Shaping a minibinder against a phosphoribosyltransferase domain

A phenylalanine projecting from a helix was the landmark of this site, with a strand and loops lying alongside. The target was a phosphoribosyltransferase domain-containing protein from a Vulcanimicrobiota bacterium, and the binder was a helical protein of 77 residues. All structures and binding changes here were computed by a model, not measured.

Target sequence: MTSVPSDLRRSERTLALARCVDREYAASVPIAIAEIGPALFFLSDFVRNVEVPCEIDFLAVGGDAAARRFTTDLSRPIDGRDVLIVCDRIDDLGRMRFLLGALRERGPRSLALVSSDPLSRAAVAALGEIAIIGEVTP

Starting binder: MSEEEEREMLKKALKALVEKVEDEETKEELEELLKDIDEMTASELFALIQAIRFRLPSDVRQVVRLVRERIEERRAQ

Folding the sequences together gives this model.
């Protein structure tokens, strides 16, 4: 994993993250997934800068902490695929943990997170053992 | 390709896709949004194109409303 500086301007960070994906997924076709919402437009900017072949999908999570569910699910299966979860920021760690856990159960080959805003150390720790593109993992 | 050339290509592609949309409610919402196509960013154009190509009409309408909201926010600034 290549580290991306946390103080880059947004467009510079988007490009740097795209280059990380190009290096990490040079031999595969990742699926980049965003929740329908503000993250969708970062997904659009991000994917337009990724040079390796990349598929896109969307989803939506509804409900509250007691009963989260997908209100819009993916359009294609992800078993055996390299999956990138793309977000602009993490407003609700519980929702992100639900999303990541639910997708992990579908058996992707890999699952990693791409975030437009740099994640705080607390957020990284709270997400557990997930690879975060552009961040050094412990 | 320059960023302006990319935006023009995306506008042309979006207009062509909207002509072919079969769901009448979705087509109507798209056509209304297209009146402001010159105010859309490349990211917004790209997101609409991807939604029309790959998602159900209700998902497309959700993206239309998100793009409308972003346009209105910029106008308020």
């Amino acid at each position: 994993m290549t580290s991306v500086p946390s103080d880059l301007r947004r467009s510079e960070r988007t490009l740097a993250l795209a280059r990380c994906v190009d290096r990490e997924y040079a031999a595969s076709v990742p699926i980049a997934i965003a929740e329908i919402g503000p993250a969708l437009f970062f997904l659009s900017d991000f994917v337009r800068n990724v040079e390796v072949p990349c598929e896109i999908d969307f989803l939506a999570v509804g409900g509250d902490a007691a009963a989260r569910r997908f209100t819009t699910d993916l359009s294609r299966p992800i078993d055996g695929r390299d999956v990138l979860i793309v977000c602009d920021r993490i407003d609700d760690l519980g929702r992100m943990r639900f999303l990541l856990g639910a997708l992990r159960e579908r058996g992707p080959r890999s699952l990693a997170l791409v975030s437009s805003d740099p994640l705080s150390r607390a957020a990284v720790a709270a997400l557990g053992e997930i690879a975060i593109i552009g961040e050094v993992t412990p | 390709m320059s960023e302006e050339e990319e935006r023009e290509m995306l506008k042309k592609a979006l207009k062509a896709l909207v002509e072919k949309v079969e769901d009448e409610e979705t087509k109507e919402e798209l056509e209304e949004l297209l009146k402001d196509i010159d105010e859309m960013t490349a990211s917004e154009l790209f997101a609409l194109i991807q939604a029309i190509r790959f998602r159900l009409p209700s998902d497309v309408r959700q993206v239309v409303r998100l793009v409308r909201e972003r346009i209105e926010e910029r106008r308020a600034q």

That phenylalanine, target Phe41, was initially contacted by binder Glu44, Ala47, Leu66, Val67 and Arg70. Binder Phe46 lay against target Ser44, Arg48 and Ile56, while binder Glu6 and Arg55 formed salt bridges with target Arg48 and Asp57, respectively. Every mutation below was in the binder, and each trial was compared with the parent, the best design up to that point.

Trial 1 made Leu56→Asn and Val60→Thr, and against the parent the variant ranked lower for predicted binding. Neither position, one in a loop and the other in helix 4, touched the target steadily before or after, so contacts did not explain the result. The starting design remained the parent.

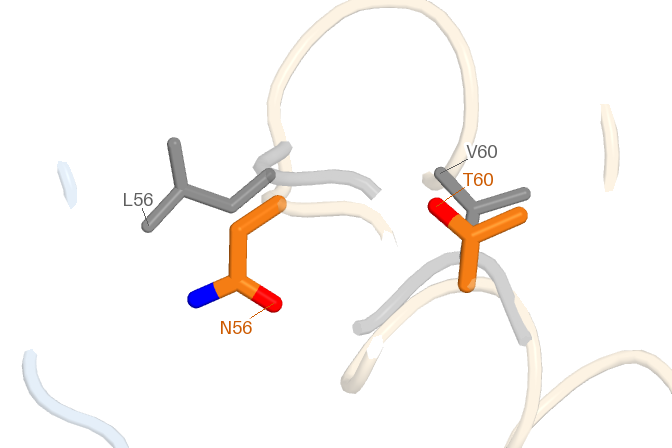
Leu56→Asn and Val60→Thr, with old side chains in gray, new ones in orange and no target residue (blue in other close-ups) near enough to draw. These views use one predicted model apiece and draw its polar contacts as dashes; the description keeps to bonds found in a majority of the models.

Trial 2 combined Ala51→Ile with Leu56→Asn, and predicted affinity increased. In helix 3, Ala51 had only grazed target Phe58, whereas isoleucine packed against both Phe58 and Ile36. Asn56 just brushed target Thr72. Binder Gln50 also reached Phe58, although Arg55 lost its hydrogen bond to that residue's backbone, and Ala47 and Leu66 lost some packing. Better filling of a hydrophobic space was a plausible cause, but Ile51 was not tested alone. Both mutations were carried forward.

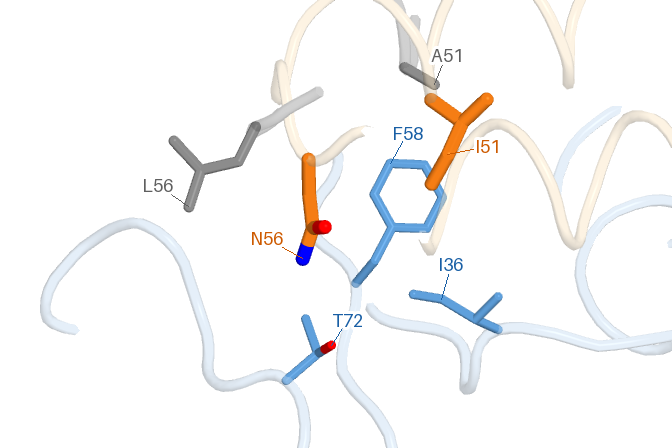
Ala51→Ile and Leu56→Asn with target Ile36, Phe58 and Thr72.

With Glu44→Leu and Ala47→Gly in trial 3, modelled binding went down sharply. Leucine packed on target Phe41, as glutamate had. Gly47 gave up alanine's contact with that ring and made a backbone hydrogen bond to target Ser44, while binder Ser43 traded its own bond to Ser44 for one to Arg48. Losing a methyl group against Phe41, along with glycine's tendency to loosen a helix, may have contributed.

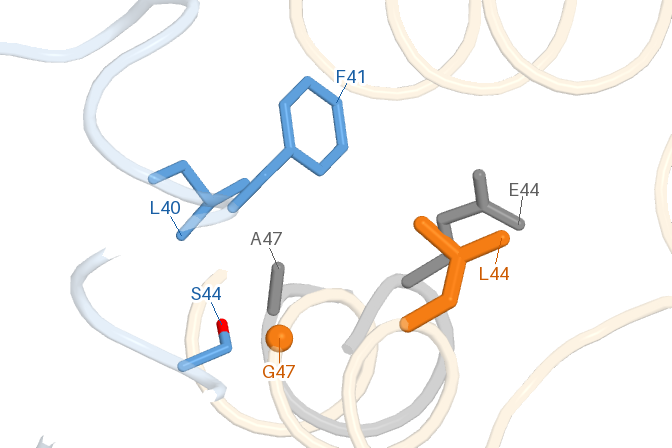
Glu44→Leu and Ala47→Gly with target Leu40, Phe41 and Ser44.

Trial 4 introduced Ser43→Ala and Phe54→Met, which ranked above the parent for predicted binding. Ala43 kept the backbone hydrogen bond to target Ser44 and added packing on Phe41. At the end of helix 3, Phe54 had contacted only target Phe58, but methionine lay along Ile56, Asp57 and Phe58. Binder Arg55 also gained contact with target Thr72. A flexible chain may have followed the strand better than a rigid ring, though either mutation could have supplied the gain. This variant became the parent.

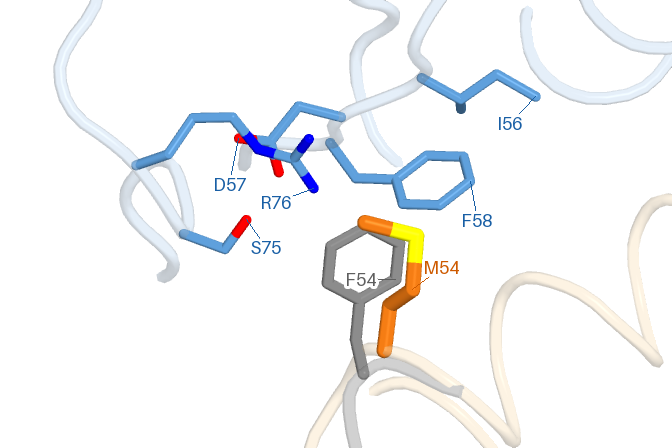
Phe54→Met with target Ile56, Asp57, Phe58, Ser75 and Arg76.

Trial 5 paired Ala43→Leu with Arg55→Glu, and predicted affinity decreased greatly. The model could not place this binder with confidence, so no new contacts could be read. In the parent, Ala43 sat close against the target helix, and Arg55 reached from its loop to pair with target Asp57. Crowding at one position and charge repulsion at the other were both reasonable suspicions.

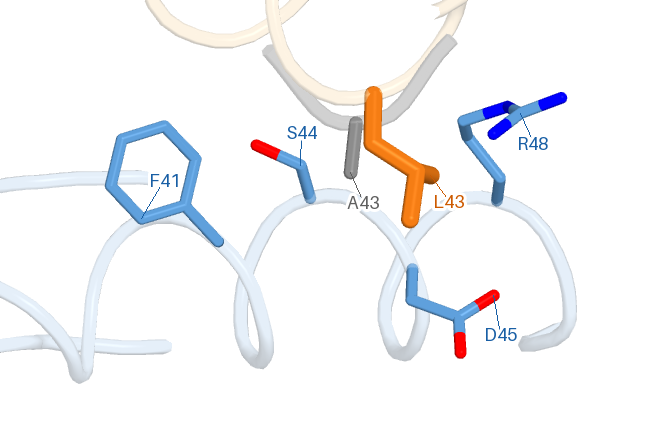
Ala43→Leu with target Phe41, Ser44, Asp45 and Arg48.

With Ala43→Asn and Arg70→Gln in trial 6, computed binding fell steeply. Asparagine kept the backbone bond to target Ser44 and added hydrogen bonds to Arg48 and the Asp45 backbone, but it no longer packed on Phe41. Binder Phe46 lost contact with target Val47, while Gln70 in helix 4 still met Phe41. Extra hydrogen bonds thus did not guarantee a better prediction, perhaps because polar groups must shed water to form them.

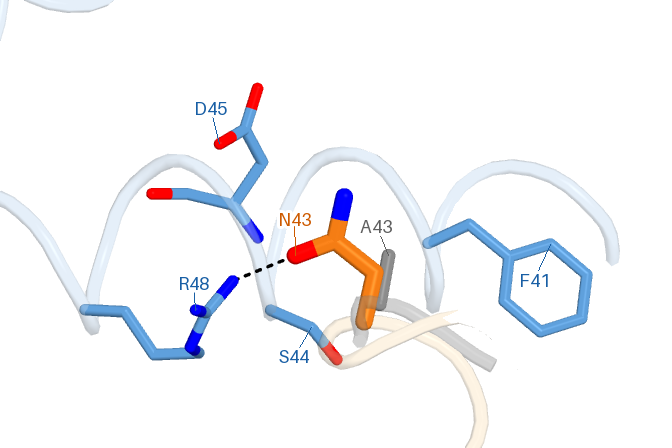
Ala43→Asn with target Phe41, Ser44, Asp45 and Arg48.

Trial 7 made Arg55→Ile and Asp59→Glu, and the variant placed below the parent in predicted binding. Isoleucine preserved packing on target Ile36 and Phe58 but lost Thr72 and the Asp57 salt bridge. Glu59 in helix 4, like the aspartate before it, touched target Ile36 and hydrogen bonded to Thr72. Binder Ile51 shifted from Ile36 to Leu40. The missing charge pair offered the simplest interpretation, although the mutations were not separated.

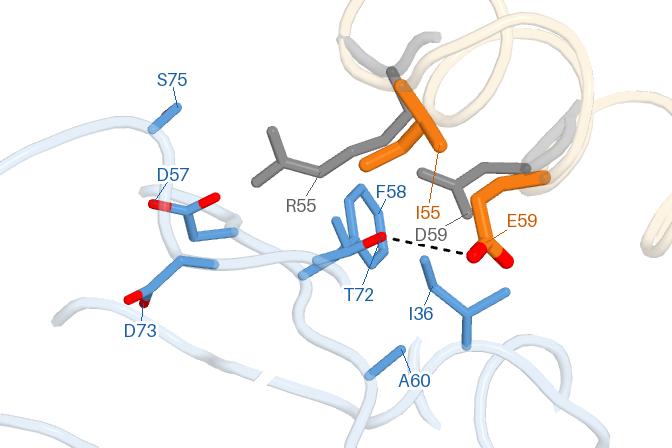
Arg55→Ile and Asp59→Glu with target Ile36, Asp57, Phe58 and Thr72.

Trial 8 tested Phe46→Tyr with Gln62→Arg, and predicted affinity was roughly maintained. Tyrosine kept the ring against target Ser44 and Arg48, though it lost the hydrophobic contacts with Val47 and Ile56. Arg62 in helix 4 packed on target Ile36, as glutamine had. Both substitutions seemed tolerable, unless their effects cancelled, and the parent was retained.

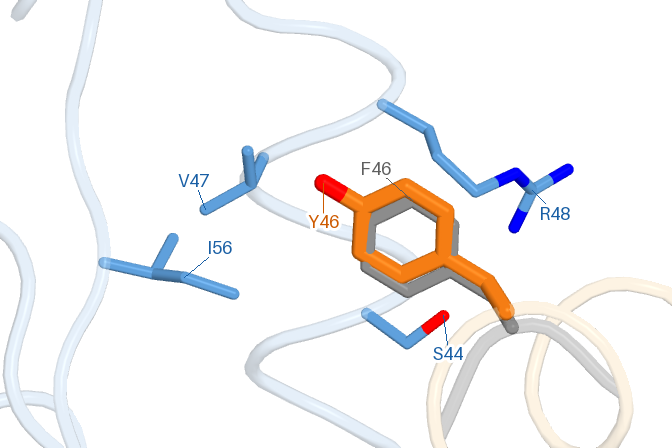
Phe46→Tyr with target Ser44, Val47, Arg48 and Ile56.

With Met54→Glu and Asp59→Glu in trial 9, modelled binding went down. Glu54 formed a salt bridge with target Arg76 and still touched Phe58, but gave up Ile56 and Asp57. Glu59 kept its contacts and added packing on target Thr72, while binder Gln50, Ile51 and Arg55 each lost some packing. The new charge pair apparently did not repay the looser fit around the strand.

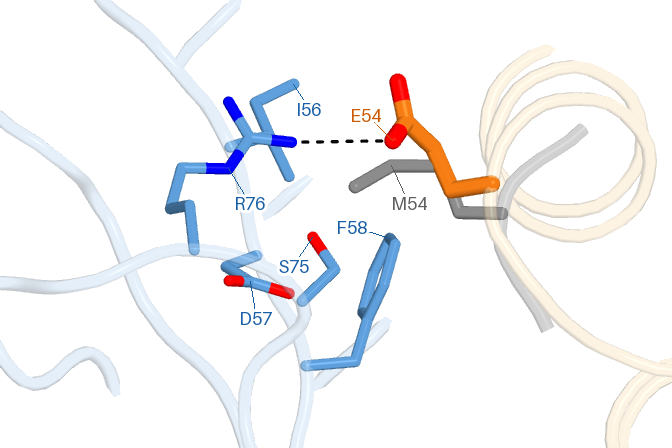
Met54→Glu with target Ile56, Asp57, Phe58 and Arg76.

Trial 10 combined Ala42→Ser and Arg70→Met, which ranked lower than the parent for predicted binding. Position 42 in helix 3 only skimmed target Ser44 and Arg48 with either side chain. Methionine still packed on target Phe41, and binder Leu66 gained contact with Pro38. These contacts gave no clear reason for the decline.

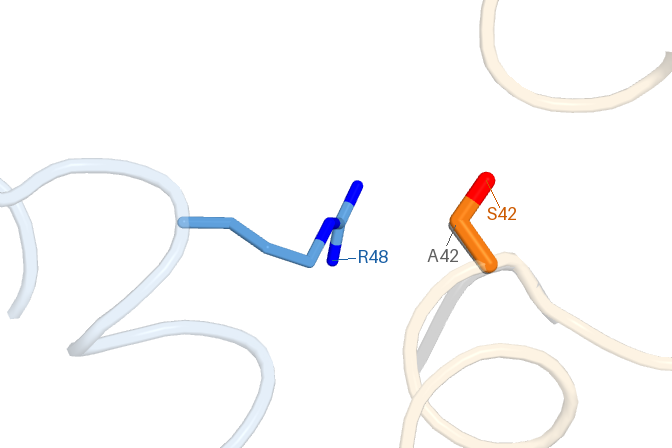
Ala42→Ser with target Arg48.

Trial 11 introduced Phe46→Trp and Ile51→Phe, and expected affinity decreased. Both larger side chains kept their predecessors' contacts, with Trp46 also reaching target Leu43 and Phe51 reaching Leu40. Binder Ala47 met Leu40 too. However, binder Ala43 lost its backbone bond to target Ser44, and Arg55 left Thr72. The added bulk may have nudged helix 3 out of its seat.

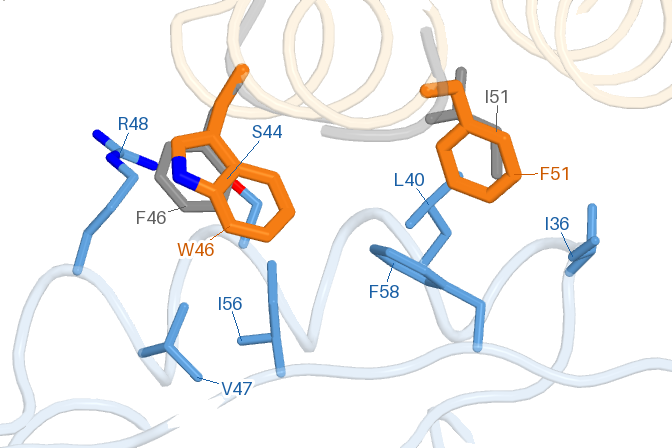
Phe46→Trp and Ile51→Phe with target Ile36, Leu40, Ser44, Val47, Arg48, Ile56 and Phe58.

With Gln50→Arg and Asp59→Glu in trial 12, predicted binding dropped. Glutamine had spanned target Ile56 and Phe58, whereas arginine touched only Ile56. Glu59 again packed on target Thr72 as binder Arg55 lost that contact. Since Arg55 left Thr72 in both Glu59 variants that retained it, the longer acid may have displaced it, but Glu59 never appeared alone.

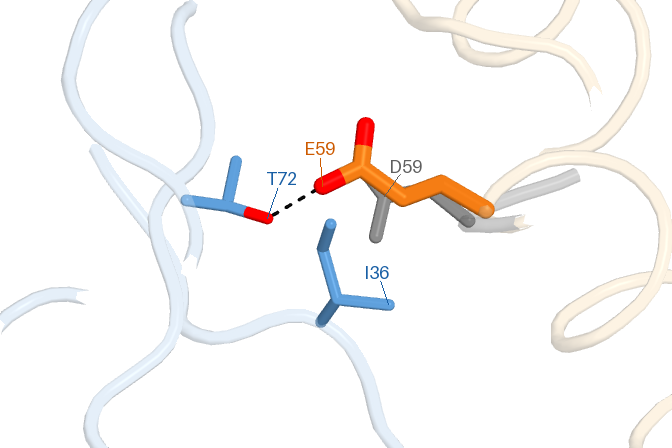
Asp59→Glu with target Ile36 and Thr72.

Trial 13 paired Glu44→Gln with Arg55→Glu, and the variant trailed the parent in computed binding. Gln44 maintained packing on target Phe41. Glu55 made no stable contact, forfeiting both the salt bridge with target Asp57 and the packing on Ile36, Phe58 and Thr72. This fitted a preference for a long, positive side chain there. It also showed that Glu55 did not always prevent a confident placement, suggesting that Leu43 contributed in trial 5.

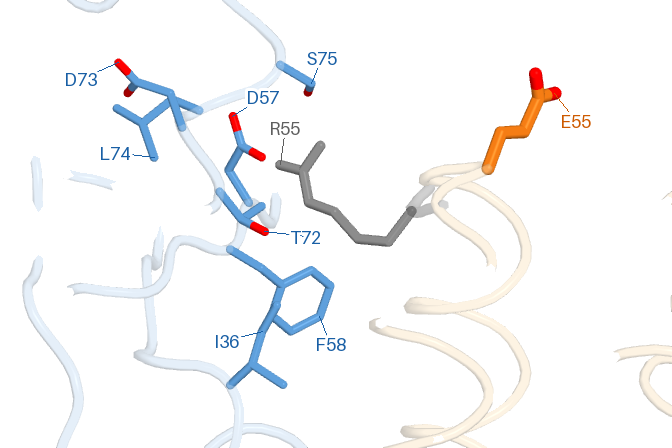
Arg55→Glu with target Ile36, Asp57, Phe58 and Thr72.

Trial 14 made Phe46→Ser and Gln62→Trp, and predicted affinity decreased substantially. Serine hardly reached target Ser44 and Arg48, and left Val47 and Ile56 altogether. Trp62 kept target Ile36 and added Ala60, and binder Ala47 gained Leu40, but Ala43 lost its backbone bond to Ser44. Set beside the near-neutral tyrosine variant, this suggested that a ring at position 46 supplied packing that a small polar group could not.

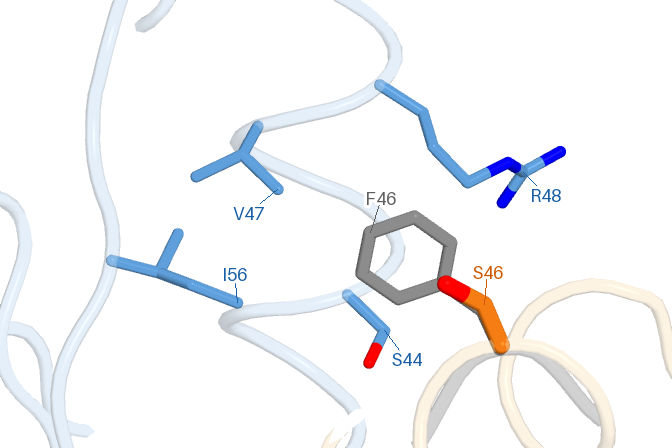
Phe46→Ser with target Ser44, Val47, Arg48 and Ile56.

With Gln50→Phe and Val63→Ala in trial 15, modelled binding went down a long way. Phe50 met the same target residues as glutamine, Ile56 and Phe58. In helix 4, Ala63 retained only a faint touch on target Leu40, where valine had packed. Binder Ile51 lost target Ile36, while Ala47 gained a backbone bond to Ser44. A gap beside Leu40, crowding by the new ring, or both could have been responsible.

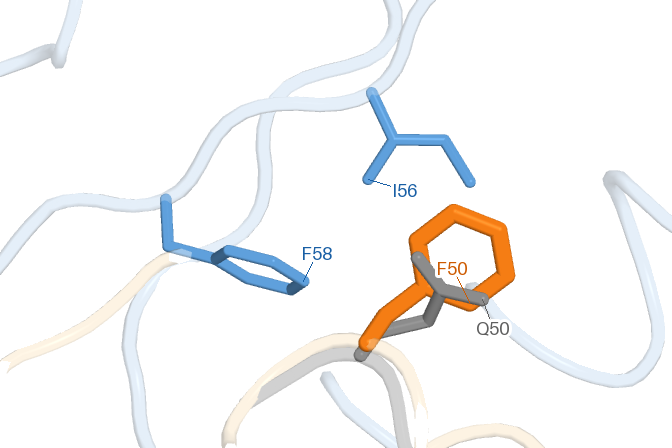
Gln50→Phe with target Ile56 and Phe58.

Trial 16 combined Ala47→Lys and Ile51→Phe, which ranked far below the parent for predicted binding. No reliable placement emerged, leaving the new contacts unknown. In the parent, Ala47 lay against target Phe41, and Ile51 against Ile36 and Phe58. Because the Phe51 variant in trial 11 had still docked, suspicion fell on forcing a long, charged lysine into alanine's hydrophobic space.

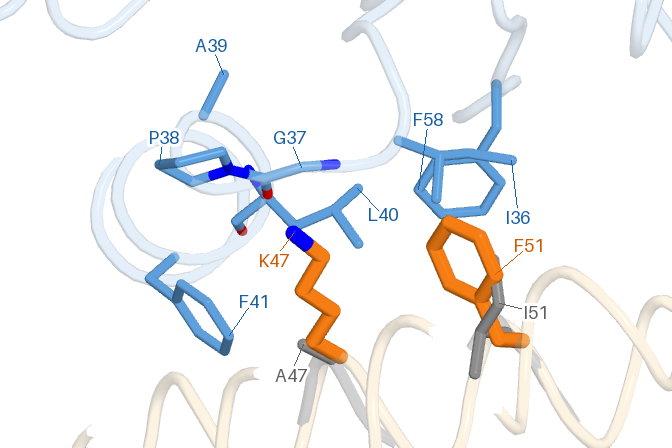
Ala47→Lys and Ile51→Phe, laid onto the parent's pose, with target Ile36, Leu40, Phe41 and Phe58.

The best design overall came from trial 4 and carried Ser43→Ala, Ala51→Ile, Phe54→Met and Leu56→Asn. It ranked far above the start for predicted binding, and its interface was modelled with confidence.

Final binder: MSEEEEREMLKKALKALVEKVEDEETKEELEELLKDIDEMTAAELFALIQIIRMRNPSDVRQVVRLVRERIEERRAQ

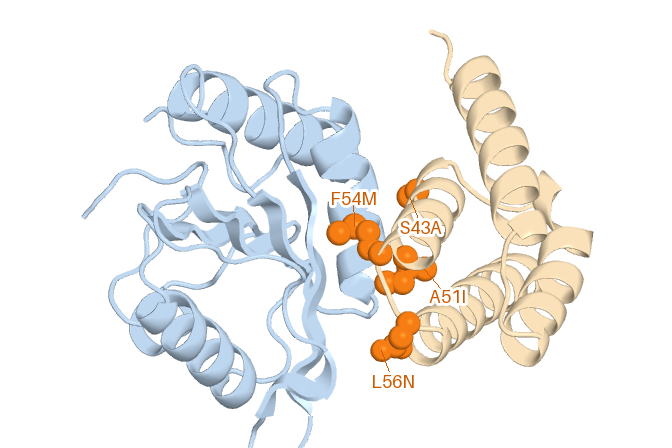
The final complex, with the target in pale blue, the binder in pale orange and side chains differing from the start as orange spheres.

The predictions favored a close hydrophobic fit from helices 3 and 4, although paired mutations left each individual preference an inference. Target Phe41 was best met by small alanines at binder positions 43 and 47, surrounded by Glu44, Leu66, Val67 and Arg70, with Val63 covering nearby Leu40. Position 46 suited a phenylalanine-sized ring against target Ser44 and Arg48. Around target Ile36, Ile56 and Phe58, the preferred set was neutral Gln50, branched Ile51 and flexible Met54. The favored design also kept binder Arg55 paired with target Asp57, Glu6 with Arg48, and Asp59 hydrogen bonded to Thr72. The predictions argued against larger residues at 43 and 47, glycine at 47, shrinking 46 or 63, oversized rings on helix 3, removing the positive charge at 55, and trading snug packing for extra polar bonds.